The surface this binder covers on its target, a bacterial Fic family protein, centers on an exposed beta strand, flanked by the start of the chain on one side and a helix on the other. The binder, an 86-residue miniprotein, pairs its first strand with the target's and lays its helices over the neighboring side chains. Every structure and binding verdict here is a prediction from modeling, with nothing measured.

Target sequence: MPRFVDDGRFFKVVLWNMNFDTPQDTPQVEIVLEALGESEMSLVELMGKIGLTDRKNFRDLYLKPSLSSGLIEMTIPDKPTSRNQRYRAAR

Starting binder: SYNYIVYEWDKEEFKLYIMPAKPENLDRPDSAIEVAGDLARRILRRAIIRALKEYEFYKKEEPEEAEKKIKGLRRFAKKEGIPVPQ

A model of the two together, with the target as the first chain:
């Protein structure tokens, strides 16, 4: 059963980690999915939305796990390095 | 294994801390990922909605406790202006 606490300054909720059995057992994938929502974004737009500036860190910890999980997809999958590449939540 | 995710919302700074956690360390994590602004509120909303759904499932086993949790969580969401389904 989930637990939550609401005190004067903080609200805390503890949930079962639905992704703990996958290679994407991190909150980074959740952050990418929520940042995209119903939109599609370029790499730069998505990094800016999340507040990251390190491209390698973003690719390794956020983008690659999100793509490999199948939760997000490329709009131009045939050209992975395209400068026109964008990303969206998978349908 | 990190069996849990902890979401901790700072009402004064308007920041959300997110950490996958092991059962033995569900306290506030020093290394939690910090999110702010509209993105943080969207993530918090999703976490609240998921908790509400799990409480509804739990009603079959513990109806009084589950209903108390649902009411408390809906009250928090209303106070913070976080829209959740009826």
């Amino acid at each position: 059963m989930p637990r939550f606490v609401d005190d004067g300054r903080f609200f805390k909720v503890v949930l079962w980690n639905m992704n703990f059995d996958t290679p994407q057992d991190t909150p980074q994938v959740e952050i990418v999915l929520e940042a995209l929502g119903e939109s599609e974004m370029s790499l730069v737009e998505l990094m800016g939305k999340i507040g990251l500036t390190d491209r390698k860190n973003f690719r390794d910890l956020y983008l690659k796990p999100s793509l490999s999980s199948g939760l997000i997809e490329m709009t131009i999958p045939d050209k992975p390095t395209s400068r026109n590449q964008r990303y969206r939540a998978a349908r | 294994s990190y069996n849990y995710i902890v979401y901790e919302w700072d009402k004064e700074e308007f920041k959300l801390y997110i950490m996958p956690a092991k059962p033995e360390n569900l306290d506030r994590p020093d290394s939690a990922i910090e999110v702010a602004g509209d993105l943080a509120r969207r993530i918090l909303r999703r976490a609240i909605i998921r908790a509400l759904k799990e409480y509804e499932f739990y009603k079959k086993e513990e109806p009084e406790e589950a209903e108390k949790k649902i009411k408390g969580l809906r009250r928090f969401a209303k106070k913070e202006g976080i829209p959740v389904p009826q």

The first design changes Arg50 to Val in the binder's first helix, with no net effect on predicted binding. Both side chains rest against target Leu15, which suggests that this contact needs no charge. The starting binder remains the running best, since only improvements are carried forward.

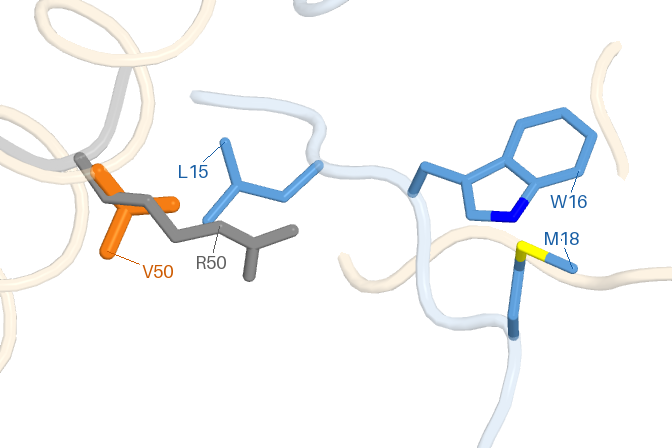
Arg50 to Val near target Leu15, Trp16 and Met18, with the old side chain gray, the new one orange and target residues blue. These views use one predicted model apiece and draw its polar contacts as dashes; the text counts only contacts that most of the models share.

Should the binder carry Arg46 to Lys, its predicted affinity holds steady. Arginine, in the same helix, forms salt bridges with target Glu30 and Glu34. Lysine keeps only the bridge to Glu30, apparently enough at this position.

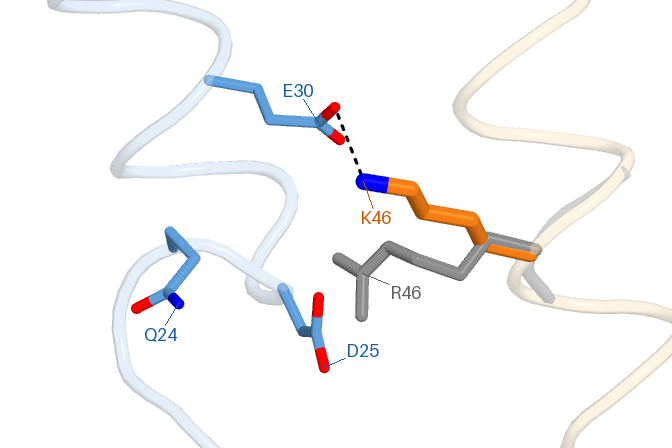
Arg46 to Lys, with target Gln24, Asp25 and Glu30.

If Ala47 to Trp and Ile48 to Met go ahead together, the running best is predicted to remain the better binder. In the first helix, alanine only grazes target Val13 and Leu15, whereas tryptophan presses against target Phe11 and Val13. Methionine loses isoleucine's faint touch on Phe11, and binder Leu44 also leaves that ring. Crowding is plausible, but neither mutation can be blamed alone.

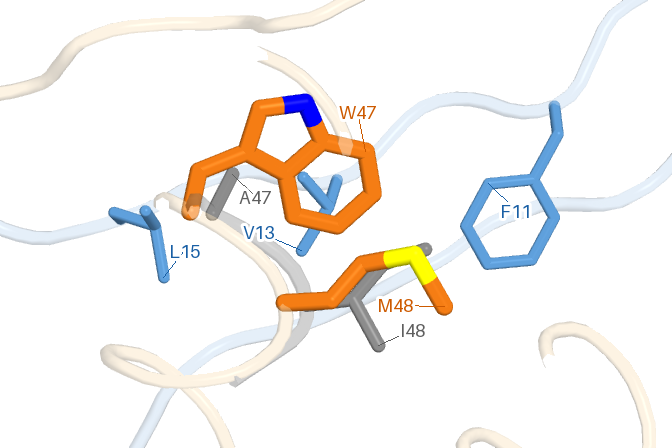
Ala47 to Trp and Ile48 to Met, with target Phe11, Val13 and Leu15.

If Ala47 is changed to Val, binding is expected to be comparable. Valine makes firmer contact with target Val13, so there seems to be room for a little more bulk, though no reward for it.

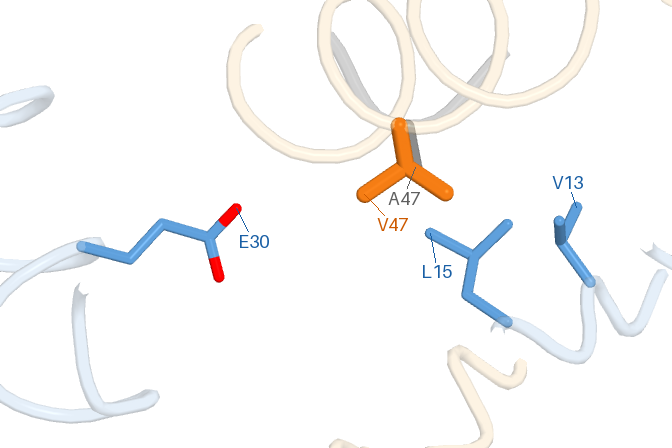
Ala47 to Val, with target Val13, Leu15 and Glu30.

As a result of Phe76 to Tyr in the binder's second helix, computed affinity holds. Either ring lies against target Asp6 and Phe11, and the added hydroxyl finds no hydrogen bond to the target.

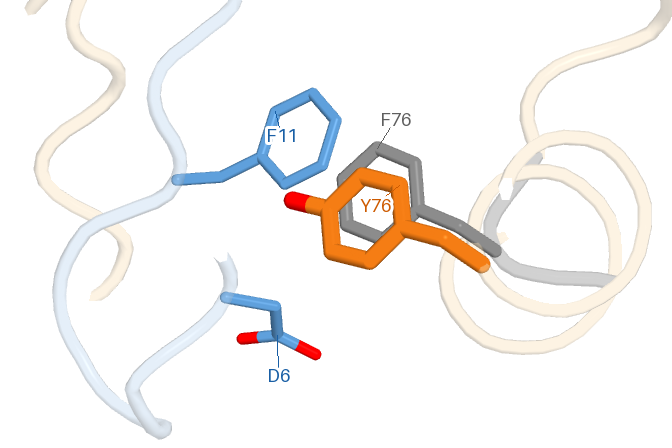
Phe76 to Tyr, with target Asp6 and Phe11.

The binder is next changed by Tyr2 to Met, and what follows is a large impairment of predicted binding. Tyrosine, in the opening loop, hydrogen-bonds through its backbone to target Asn17. With methionine the binder cannot be placed reliably, so the contacts offer no explanation.

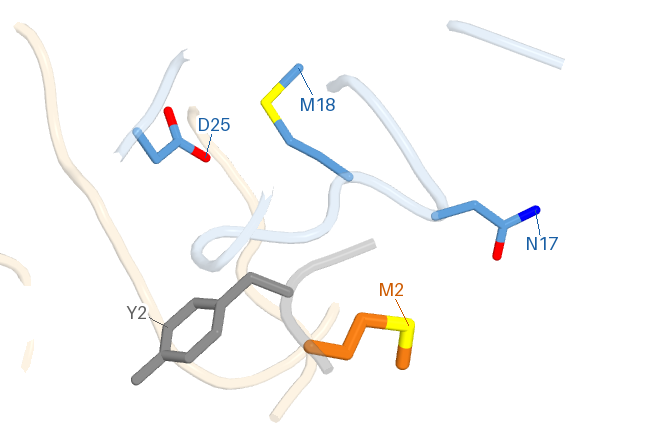
Tyr2 to Met, with target Asn17, Met18 and Asp25.

Should the binder carry Met19 to Tyr in its second strand, predicted affinity rises. Methionine has no lasting contact with the target, while tyrosine just brushes target Lys12. The backbone of binder Pro23 also gains a hydrogen bond to target Arg3, but that bond appears with Arg50 to Val too, without benefit. The reason for the gain is therefore unclear. Tyr19 joins the running best.

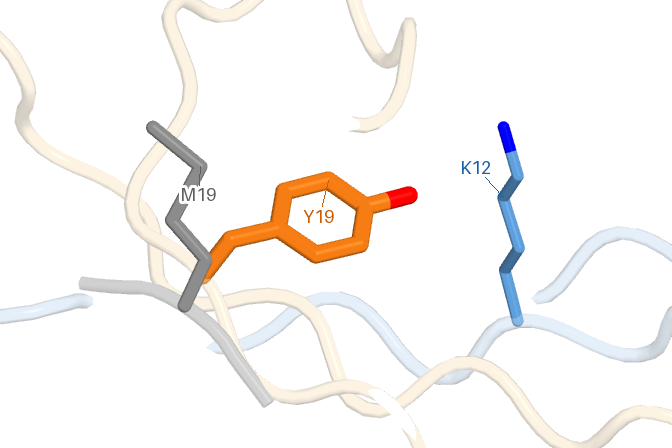
Met19 to Tyr, with target Lys12.

If Pro23 to Lys goes ahead, the new design is expected to match the running best. This binder loop reaches target Arg3 through its backbone, and the hydrogen bond survives the swap, which may be why the side chain matters little.

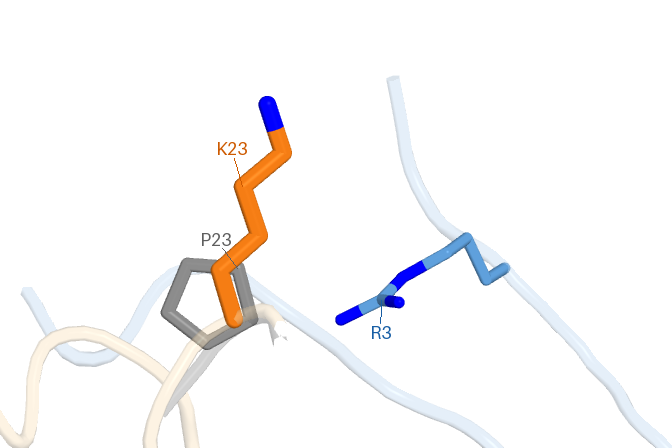
Pro23 to Lys, with target Arg3.

If Gly72 in the binder's second helix becomes Tyr, modeled binding is comparable. Glycine hardly reaches target Phe4, whereas tyrosine lies against it and also meets target Asp6, forming a hydrogen bond there. A fuller interface is not automatically a better one, and glycine stays in the running best.

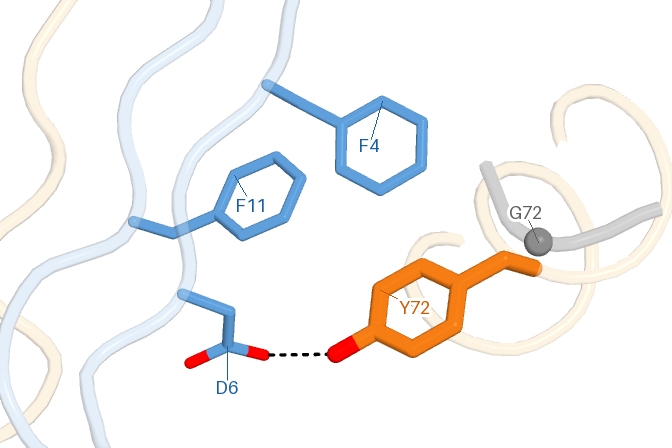
Gly72 to Tyr, with target Phe4, Asp6 and Phe11.

As a result of Ile5 to Arg in the binder's first strand, predicted affinity increases. Isoleucine sits against target Leu15 and Asn17. Arginine keeps the backbone pairing with Leu15 but stretches along target Thr26 and Pro27, forming salt bridges with target Asp25 and Glu30 and a hydrogen bond to the Asp25 backbone. A long, positively charged side chain seems well suited to this acidic patch, and Arg5 is carried forward.

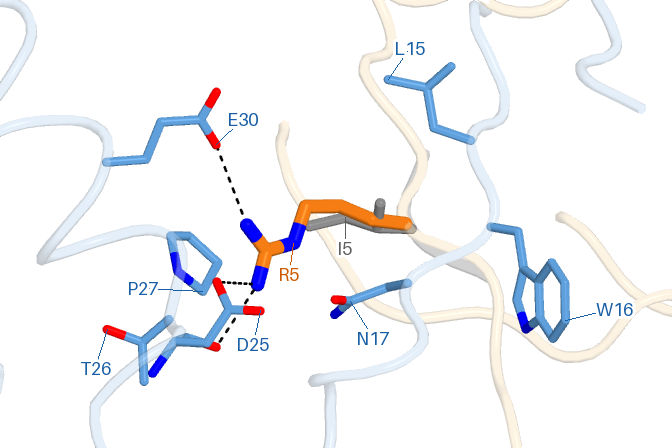
Ile5 to Arg, with target Leu15, Asn17, Asp25, Thr26, Pro27 and Glu30.

The binder then takes Ser1 to Arg and Lys79 to Leu, and predicted binding is impaired. At the tip of the chain, serine has no stable contact and arginine only skims target Phe20. In the second helix, leucine gives up lysine's salt bridge to target Asp6. That loss is a reasonable suspect, although the mutations are not tested separately, and neither is kept.

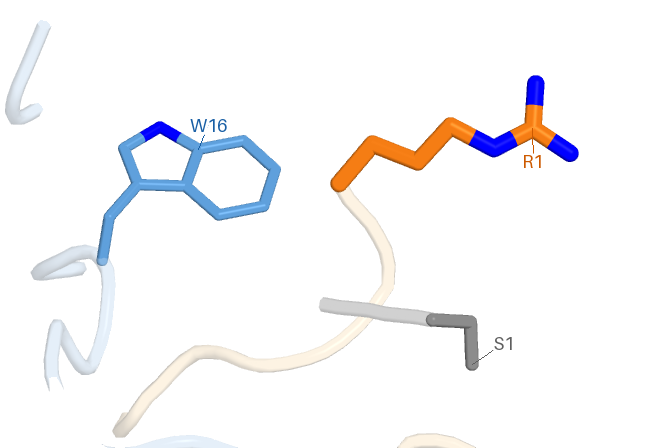
Ser1 to Arg, with target Trp16.

Should the binder carry both Val6 to Ile and Gly72 to Tyr, its affinity is predicted to rise. In the first strand, valine touches target Val14, and the slightly longer isoleucine reaches target Lys12 as well. Tyrosine again covers target Phe4 and hydrogen-bonds to target Asp6. Since Tyr72 alone makes little difference in an earlier design, the gain may come from Ile6 or from the combination. Both enter the running best.

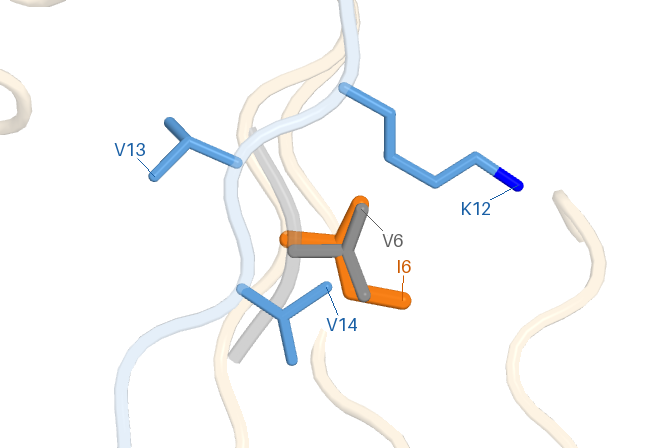
Val6 to Ile, with target Lys12, Val13 and Val14.

If Arg5 to His goes ahead, the running best is predicted to be the better binder by far. Histidine preserves the strand pairing, still touches target Thr26 and Pro27, and adds a hydrogen bond to target Asn17. But it is shorter and mostly uncharged, and the salt bridges to target Asp25 and Glu30 disappear. This supports the idea that arginine's reach and charge are what count here.

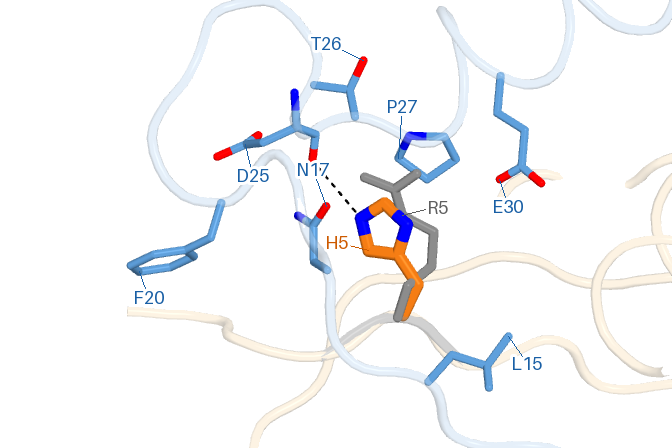
Arg5 to His, with target Asn17, Phe20, Asp25, Thr26, Pro27 and Glu30.

If Trp9 to Phe and Lys69 to Glu are made, binding is expected to be much poorer. Binder position 9, in the first strand, keeps its backbone bond to target Phe11, and position 69, in the second helix, stays against target Phe4. The losses lie elsewhere: binder Asn3, Arg5 and Tyr7 no longer nestle against target Trp16, Phe20 and Val13, respectively. The smaller ring or the reversed charge may shift the fit, but their effects cannot be separated.

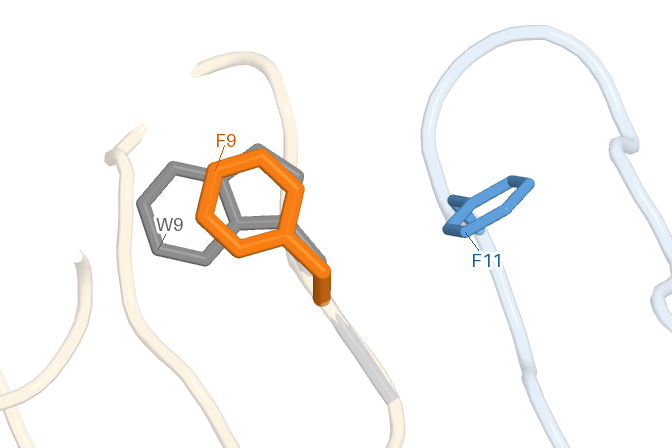
Trp9 to Phe, with target Phe11.

As a result of Ile18 to Met in the binder's second strand, computed affinity decreases. Both residues contact target Pro27 and Ile31, and methionine also reaches target Glu30, while binder Tyr7 loses its side-chain contact with target Val13. The stiffer, branched isoleucine may fit this face of the target helix better.

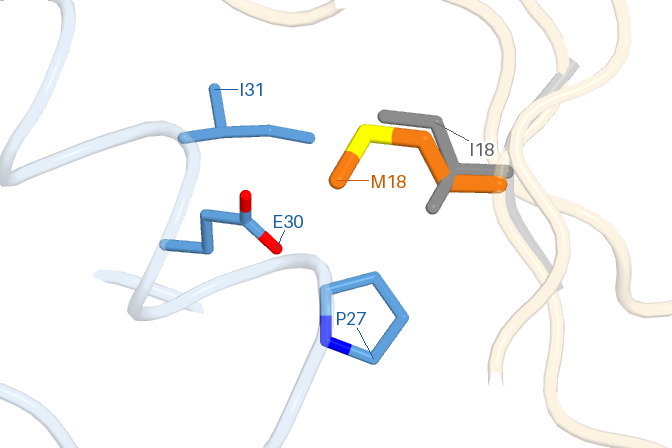
Ile18 to Met, with target Pro27, Glu30 and Ile31.

The binder is changed by Ile6 to Phe, and predicted binding suffers. The ring meets the same target residues as isoleucine, Lys12 and Val14. Elsewhere, binder Asn3 slips off target Trp16, while binder Trp9 and Leu44 settle against target Phe11. These mixed changes do not explain the drop, though a beta-branched residue may suit the strand better.

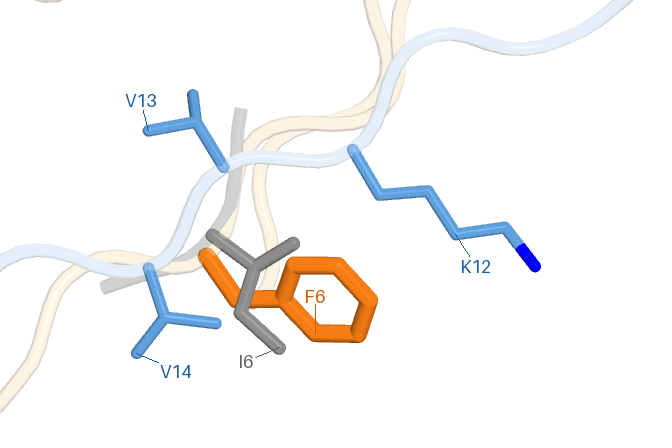
Ile6 to Phe, with target Lys12, Val13 and Val14.

The best design overall combines Ile5 to Arg, Val6 to Ile, Met19 to Tyr and Gly72 to Tyr. It is predicted to bind far better than the starting binder, and its interface is modeled with confidence.

Final binder: SYNYRIYEWDKEEFKLYIYPAKPENLDRPDSAIEVAGDLARRILRRAIIRALKEYEFYKKEEPEEAEKKIKYLRRFAKKEGIPVPQ

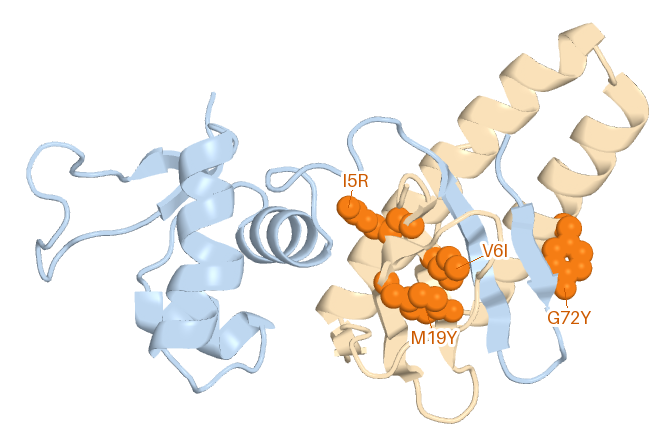
The final complex, with the target pale blue, the binder pale orange and the side chains that differ from the start as orange spheres.

For this target, the predictions favor a binder strand that pairs its backbone with target Phe11, Val13 and Leu15. On that strand, position 5 does best with a long, positive arginine reaching target Asp25 and Glu30, and position 6 with a branched aliphatic residue over target Lys12 and Val14. Against the target helix, the favored design has Ile18 on target Pro27 and Ile31, and either arginine or lysine at binder position 46 beside the acidic residues. On the other flank, binder Tyr55, Tyr72, Leu73 and Phe76 cover target Phe4 and Phe11. Tyrosine is also preferred at binder positions 2 and 19, for reasons the contacts leave open.

The predictions disfavor histidine at binder position 5, phenylalanine at 6, and methionine at 2 or 18. With less certainty, because the mutations come in pairs, they also argue against tryptophan at 47 and against giving up the binder's Trp9, Lys69 or Lys79.